The binder covered a largely helical face of a bacterial V-type ATP synthase subunit E, where leucines and other nonpolar side chains lay among charged ones.

Target sequence: MGETELKIALQHEGEAQIHSFWQQAEASVDTRRKEIEAELTQLRAEADGQLQAEIATLRNNLLFAIHSKVMDGRLHAEAALEERLLLLARQVLPELARDDRSALWKALCEELPTGDWTSLKVHPADKELAGRDFPSAEIDCDSTLGGGLVVTNTDSTIRIDNSLDCRLMRAWPDLLPKLLTELRKWVDE

Starting binder sequence: ESMVEKLLSMTEEEAMEEAREIIRKEKEEMEKGGASEEERARVREEQAAILILIYVFYYVIKRR

This is the structural model for those sequences.
């Protein structure tokens, strides 16, 4: 009686220990599976974040390159327009001179202060007017002057450049913004 | 009669107002006539030349 019951009790305890080890092994596998799943989820989120950051960087670099190219094209067009406007302004000077040379000569000479103007530089077409108004002056002709005169006193201490080209270049920084503003109004209307 | 004499008798504002009227009339005629791109470019250059002539006269010659 005692030997048979002891044998059954030892077998039952052995089976319970085996079942307990299997249950612990299954719980350990489930825990590790959940840990791996969480690690994979975190790695995917990090990879997605890094990919989005790289895409944003590429987009910003591309947009910057496009904007830089557009601004360069606008700067070249603006510089070409400004250069064209200056060329047109320089072409107007001889047109005004041909229209009424005597009136322009008189107006420019009247601006001169009182002085002993004994050396003149003028356009060849103004030589007769210069000789009439400055009969004692040494007159040097320079066809690169669009009109007007450059005067120097006897001891060369005072020189006044009242040529049309010099006047244009002095006025141009103030004149150009006014031109561009007015031209912009015409485009918008 | 001469362009210089006409401009000497006018103020800058009077000359600019006359130029704006010329330009407005030219824009109206281009819109009615269906001008080519070449004609439009020529008219724009002529309009710029008118403006430049007035500003050059008053700022370069009359010393405004």
């Amino acid at each position: 009686m005692g030997e048979t019951e002891l044998k059954i009790a030892l077998q039952h305890e052995g089976e319970a220990q085996i079942h307990s080890f299997w249950q612990q092994a299954e719980a350990s596998v489930d825990t590790r599976r959940k840990e791996i799943e969480a690690e994979l989820t975190q790695l995917r989120a990090e990879a997605d974040g890094q990919l989005q950051a790289e895409i944003a960087t590429l987009r910003n670099n591309l947009l910057f390159a496009i904007h830089s190219k557009v601004m360069d094209g606008r700067l070249h067009a603006e510089a070409a327009l400004e250069e064209r406007l200056l060329l047109l302004a320089r072409q107007v000077l001889p047109e005004l001179a041909r229209d009424d040379r005597s009136a322009l000569w008189k107006a420019l000479c009247e601006e001169l202060p009182t002085g002993d103007w004994t050396s003149l530089k003028v356009h060849p077409a103004d030589k007769e007017l210069a000789g009439r108004d400055f009969p004692s002056a040494e007159i040097d002709c320079d066809s690169t002057l669009g009109g007007g005169l450059v005067v120097t006193n006897t001891d060369s201490t005072i020189r006044i450049d009242n040529s049309l080209d010099c006047r244009l270049m002095r006025a141009w920084p103030d004149l150009l913004p006014k031109l561009l503003t007015e031209l912009r109004k015409w485009v918008d209307e | 009669e001469s362009m210089v004499e006409k401009l000497l008798s006018m103020t800058e504002e009077e000359a600019m107002e006359e130029a704006r009227e010329i330009i407005r009339k030219e824009k109206e005629e281009m819109e009615k006539g269906g001008a080519s791109e070449e004609e439009r470019a020529r008219v724009r250059e002529e309009q710029a030349a008118i403006l430049i002539l007035i500003y050059v006269f008053y700022y370069v010659i009359k010393r405004r």

The starting minibinder, 64 residues long, laid its third helix along the target from Trp186, past Leu179 and Val92, to Arg167. Its first helix reached the target's Asp99 and Asp100, and its second reached Glu182 and Trp186. All structures and binding effects described here were computed rather than measured. Each mutant was made from, and compared with, the best binder so far, called the template.

## Mutant 1: I52W

I52W caused a large predicted loss of binding. In the binder's third helix, Ile52 had nestled against target residues Leu85, Leu88, Ala89 and Leu179. The mutant could not be placed reliably, suggesting that an indole ring was too bulky for this nonpolar site.

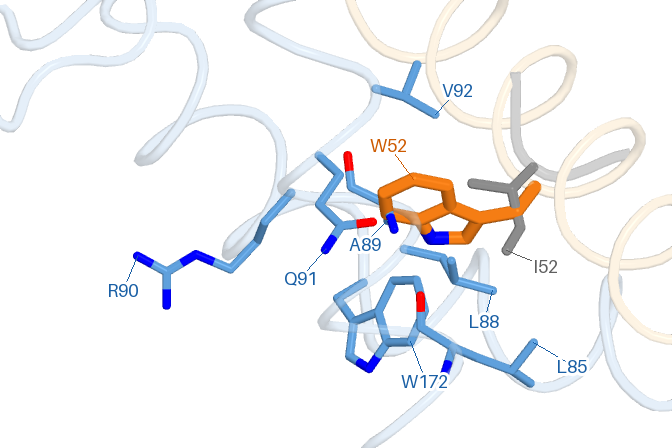
I52W laid onto the template's pose, with the old side chain gray, the new one orange and target residues, including Leu85, Leu88 and Ala89, blue. Dashes in these pictures mark polar contacts in a single prediction; the description keeps to bonds found in a majority of the models.

## Mutant 2: I23Y and F57M

With I23Y and F57M, predicted binding was reduced. Ile23, in the second helix, had rested on the target's Trp186, while Phe57, in the third, had grazed its Leu96. No dependable pose emerged, and the effects of the two substitutions could not be separated.

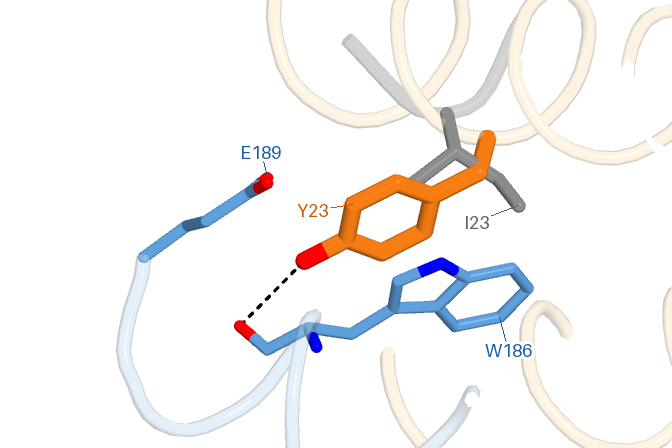
I23Y beside the target's Trp186 and Glu189.

## Mutant 3: Y55W

Y55W reduced predicted binding. The binder's Tyr55 had lain against the target's Leu175, Lys178 and Leu179. The mutant's placement was uncertain, but the larger ring may have been hard to accommodate against that helix.

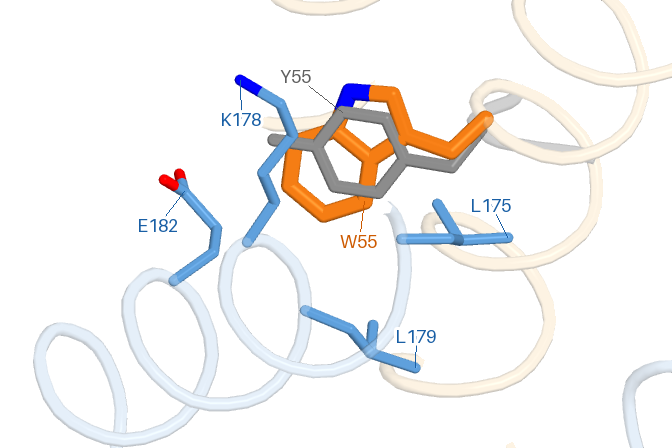
Y55W with target residues Leu175, Lys178, Leu179 and Glu182.

## Mutant 4: I61Q

Predicted binding fell sharply with I61Q. Near the end of the third helix, Ile61 had touched the target's Leu96 and Leu104 and made a backbone hydrogen bond to its Arg167. No convincing complex was found. Glutamine retains that backbone, so the likelier difficulty was a polar amide among leucines.

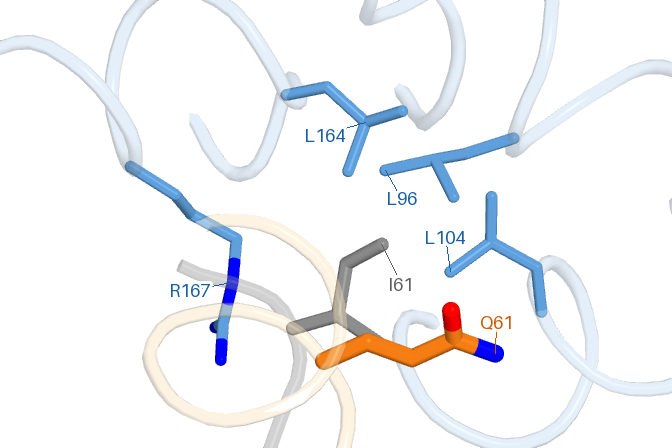
I61Q with target residues Leu96, Leu104, Leu164 and Arg167.

## Mutant 5: V60E

The predicted loss from V60E was large. The binder's Val60 had contacted the target's Arg167 and Leu168, hydrogen-bonding to the arginine through its backbone. The mutant had no well-defined pose. Although glutamate can pair with arginine, the cost of burying its charge beside leucine probably dominated.

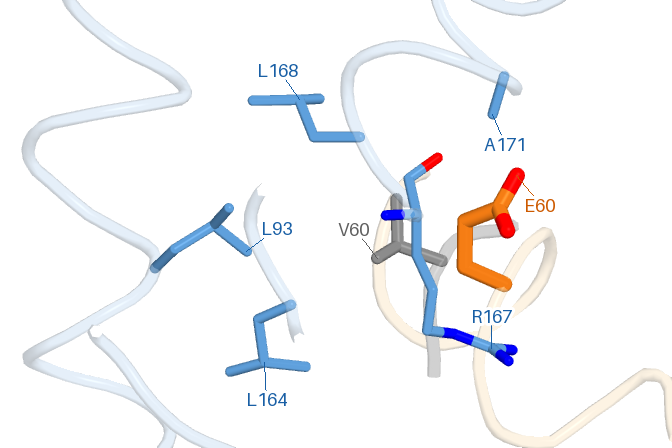
V60E with target residues Leu93, Arg167 and Leu168.

## Mutant 6: K62R

K62R left predicted binding essentially unchanged. Neither side chain at this third-helix position touched the target consistently, and the charge was conserved. Elsewhere, the target's Leu96 exchanged contact with the binder's Val4 for contact with its Leu53.

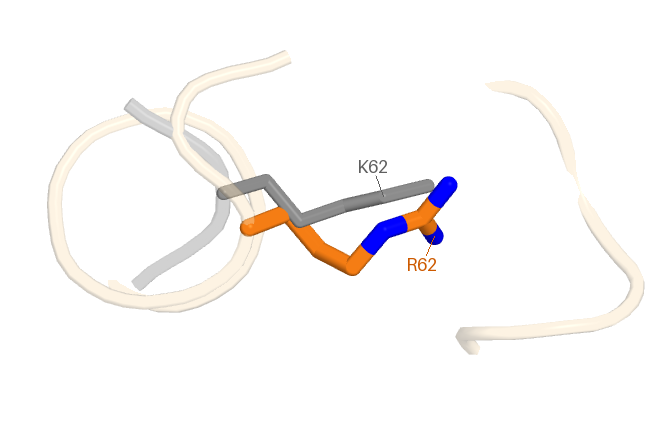
K62R, with no target residue close enough to be drawn.

## Mutant 7: Q47M and Y55L

Q47M and Y55L together produced a large predicted gain. Met47 kept the glutamine's contact with the target's Trp186, offering a less polar partner for the ring. Leu55 retained the target's Lys178 and Leu179 but traded Leu175 for Glu182.

The binder's Leu53 and Tyr59 also reached the target's Leu96 and Asp174, respectively. Meanwhile its Glu45 lost a salt bridge to Arg84, and its Ile52 parted from Leu85 and Leu88. The helix may have settled differently around the smaller leucine, though neither substitution was tested alone. This mutant became the template.

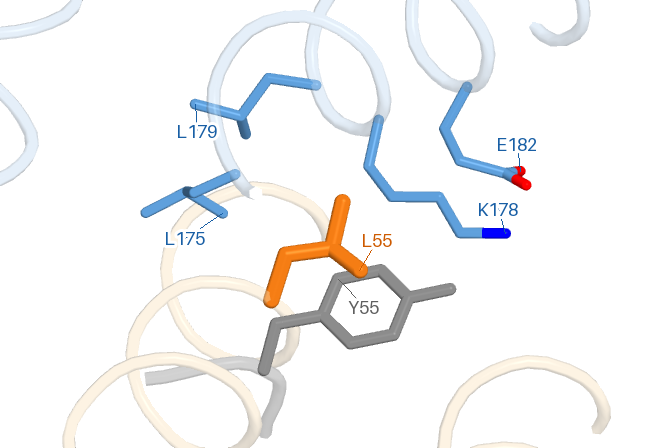
Y55L with target residues Leu175, Lys178, Leu179 and Glu182.

## Mutant 8: L8F and K27R

Predicted binding was improved by L8F with K27R. In the first helix, Leu8 had only brushed the target's Ala103, whereas Phe8 covered both Ala103 and Ala107. In the second, Lys27 had leaned on the target's Glu189, whereas Arg27 hydrogen-bonded to the backbone of Trp186. The binder's Ile52 also regained Leu88.

Alanines leave room for a ring, and arginine offers a far-reaching hydrogen-bond donor, so either substitution could have helped. Both were carried forward.

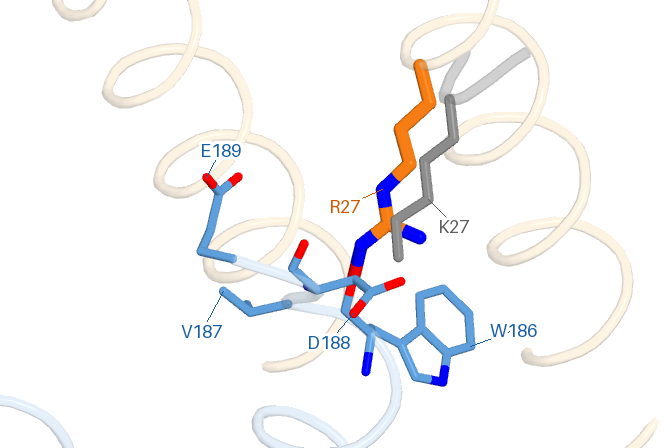
K27R with target residues Trp186 through Glu189.

## Mutant 9: V43W

V43W brought a predicted gain. Val43, in the third helix, had made no lasting contact with the target, but Trp43 reached its Trp186. The added aromatic contact plausibly explained the improvement, and Trp43 joined the template.

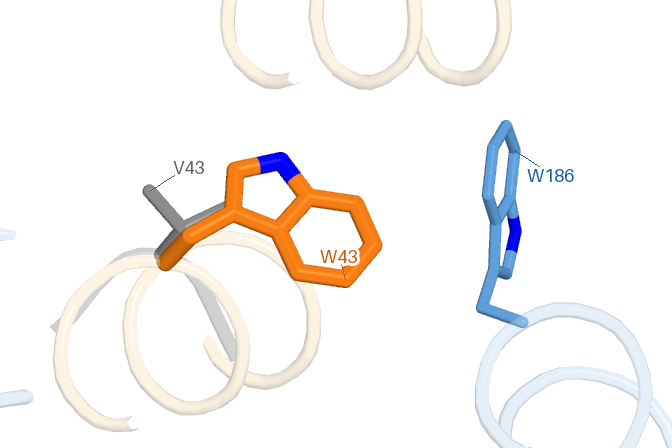
V43W beside the target's Trp186, with the old binder laid onto the new pose.

## Mutant 10: E45S and I52F

Combining E45S with I52F greatly reduced predicted binding. Ser45 preserved the glutamate's contact with the target's Leu63. Phe52 kept the target's Leu88 and Leu179 and added Leu62, Leu85, Ala89 and Val92, but the binder's Ser2, Met3 and Val4 lost contacts with Asp100, Asp99 and Leu104, respectively.

Touching more residues evidently did not ensure a better fit. The ring may have displaced the binder, consistent with the I52W result, although E45S could have contributed.

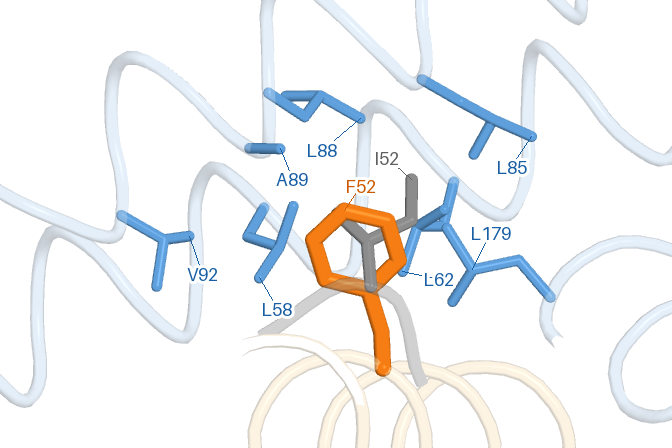
I52F among target residues including Leu62, Leu88, Val92 and Leu179.

## Mutant 11: E5S

E5S made no appreciable difference to predicted binding. In the first helix, serine replaced a like-charge encounter with the target's Asp100 by a hydrogen bond. However, the binder's Arg63 lost its salt bridge to Glu111 and its packing against Arg167, and its Val4 left Leu104, perhaps offsetting the local benefit.

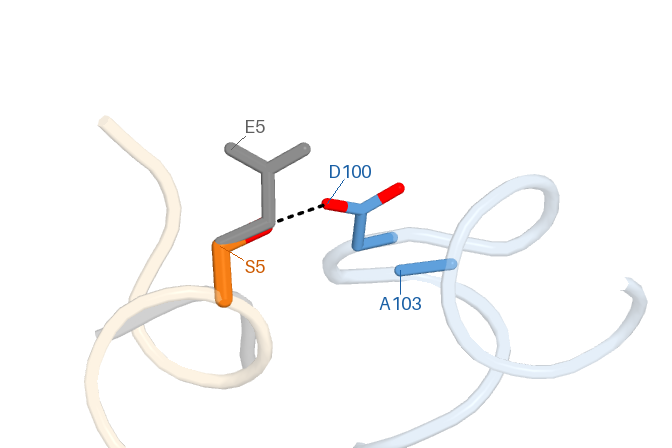
E5S with the target's Asp100 and Ala103.

## Mutant 12: M16L

A predicted loss followed M16L. Met16, in the second helix, had pressed against the target's Glu182, while the shorter, branched leucine only skimmed Glu182 and Lys178. The binder's Arg27 and Trp43 also lost their packing on the target's Trp186, although its Leu51 gained that contact. Methionine's reach and flexibility seemed to suit this position.

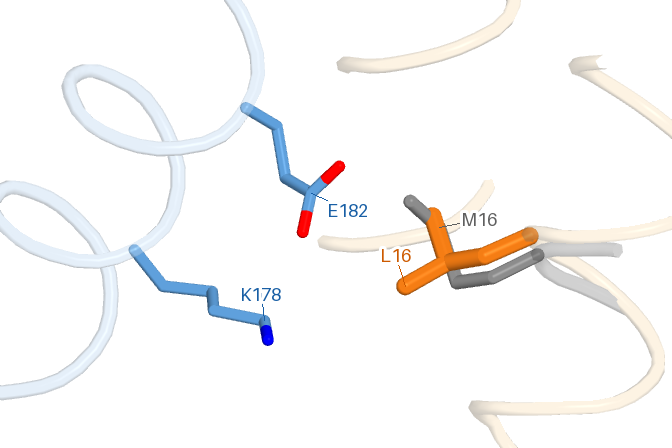
M16L with the target's Lys178 and Glu182.

## Mutant 13: V4Y and M47L

V4Y and M47L reduced predicted binding substantially. The binder's Val4 had fitted among the target's Leu96, Asp99, Asp100 and Leu104, with a backbone hydrogen bond to Asp99. Its Met47 had spanned Leu183 and Trp186. The mutant found no trustworthy pose, so crowding by tyrosine and leucine's shorter reach both remained possible causes.

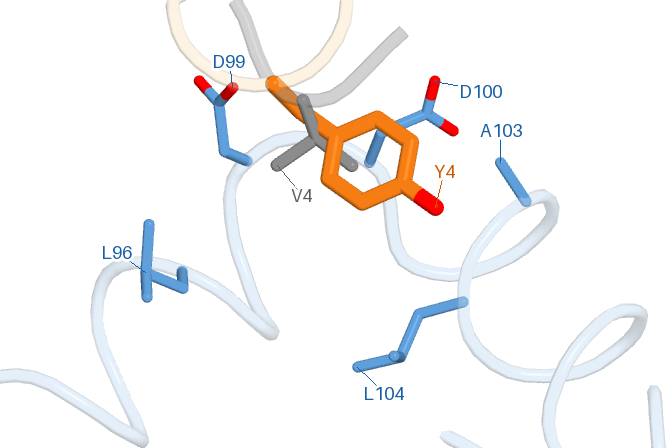
V4Y among target residues including Leu96, Asp99, Asp100 and Leu104.

## Mutant 14: I52L and Y59F

With I52L and Y59F, predicted binding stayed about level. Leu52 held the target's Leu88 and Leu179 and added Ala89 and Trp172. Phe59 retained the tyrosine's contacts with the target's Asp174, Leu175 and Lys178, suggesting that the hydroxyl was dispensable. Other changes were mixed: the binder's Glu12 gained a salt bridge to Lys178, its Leu51 left Leu183, and contacts around the target's Trp186 were rearranged. The template was retained.

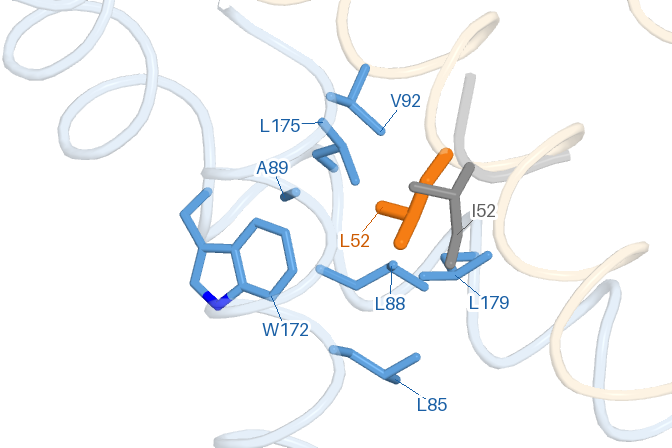
I52L with target residues including Leu88, Ala89, Trp172 and Leu179.

## Mutant 15: E46P and I52L

E46P paired with I52L gave a predicted loss. Glu46 had lain against the target's Arg59, whereas Pro46 had no stable partner. Leu52 kept the target's Leu88 and added Ala89 and Val92, but lost Leu179. The binder's Trp43 also left Trp186, and its Leu51 left Glu182 and Leu183. Since I52L had been tolerated alongside Y59F, distortion of the third helix by proline was the likelier cause, though this was not isolated.

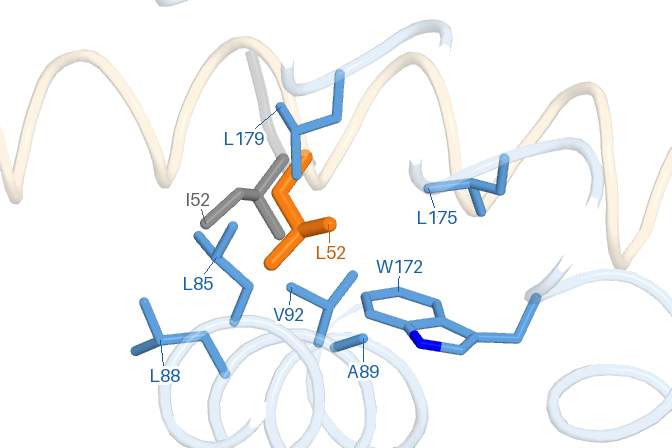
I52L with target residues including Leu88, Ala89, Val92 and Leu179.

## Mutant 16: M3Y and A49L

Predicted binding was much the same after M3Y and A49L. Tyr3 preserved the backbone hydrogen bond to the target's Asp99 but lost methionine's packing against Leu51, Glu54 and Asp99. Ala49 had touched the target's Arg59 and Leu62, whereas Leu49 lightly met Leu88 and Val92. The binder's Val56 gained Leu93. These contacts did not readily explain the neutral result.

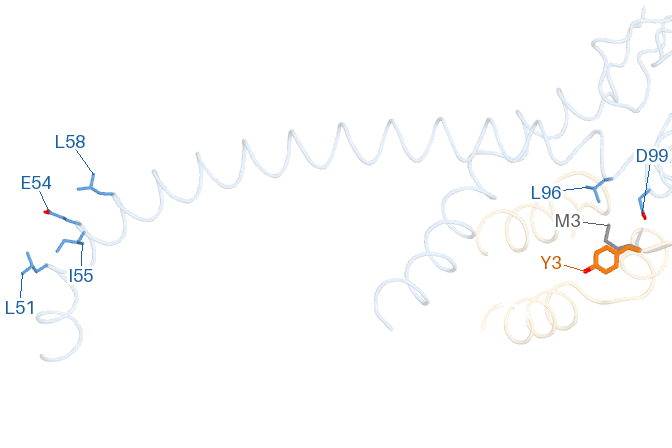
M3Y with target residues including Leu51, Glu54 and Asp99.

## What the target favored

The best design was mutant 9, carrying L8F, K27R, V43W, Q47M and Y55L. Its modelled interface was confident, and its predicted binding was greatly improved over the start.

Final binder sequence: ESMVEKLFSMTEEEAMEEAREIIRKEREEMEKGGASEEERARWREEMAAILILILVFYYVIKRR

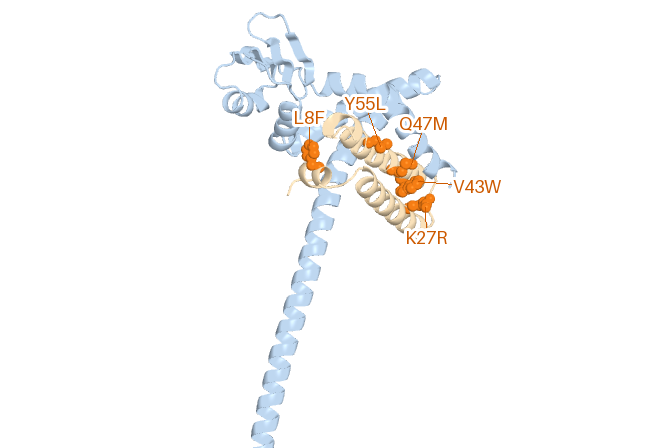
The final complex, with the target pale blue, the binder pale orange and side chains that differ from the start shown as orange spheres.

The predictions favored moderately sized aliphatic side chains along the binder's third helix: isoleucine or perhaps leucine at 52, leucine at 55, valine at 60 and isoleucine at 61, facing the target's leucines. Rings suited more peripheral positions, with Trp43 against the target's Trp186 and, less certainly, Phe8 over its alanines. The binder's Met47 and Arg27 also engaged Trp186, though each was introduced with another substitution. Met16 was preferred to leucine beside the target's Glu182, and the small Val4 was best retained beside its Asp99.

The predictions argued against aromatic bulk at binder position 52, tryptophan at 55, and charged or polar replacements at 60 and 61. From paired substitutions, they also cautioned against tyrosine at 4 and proline at 46.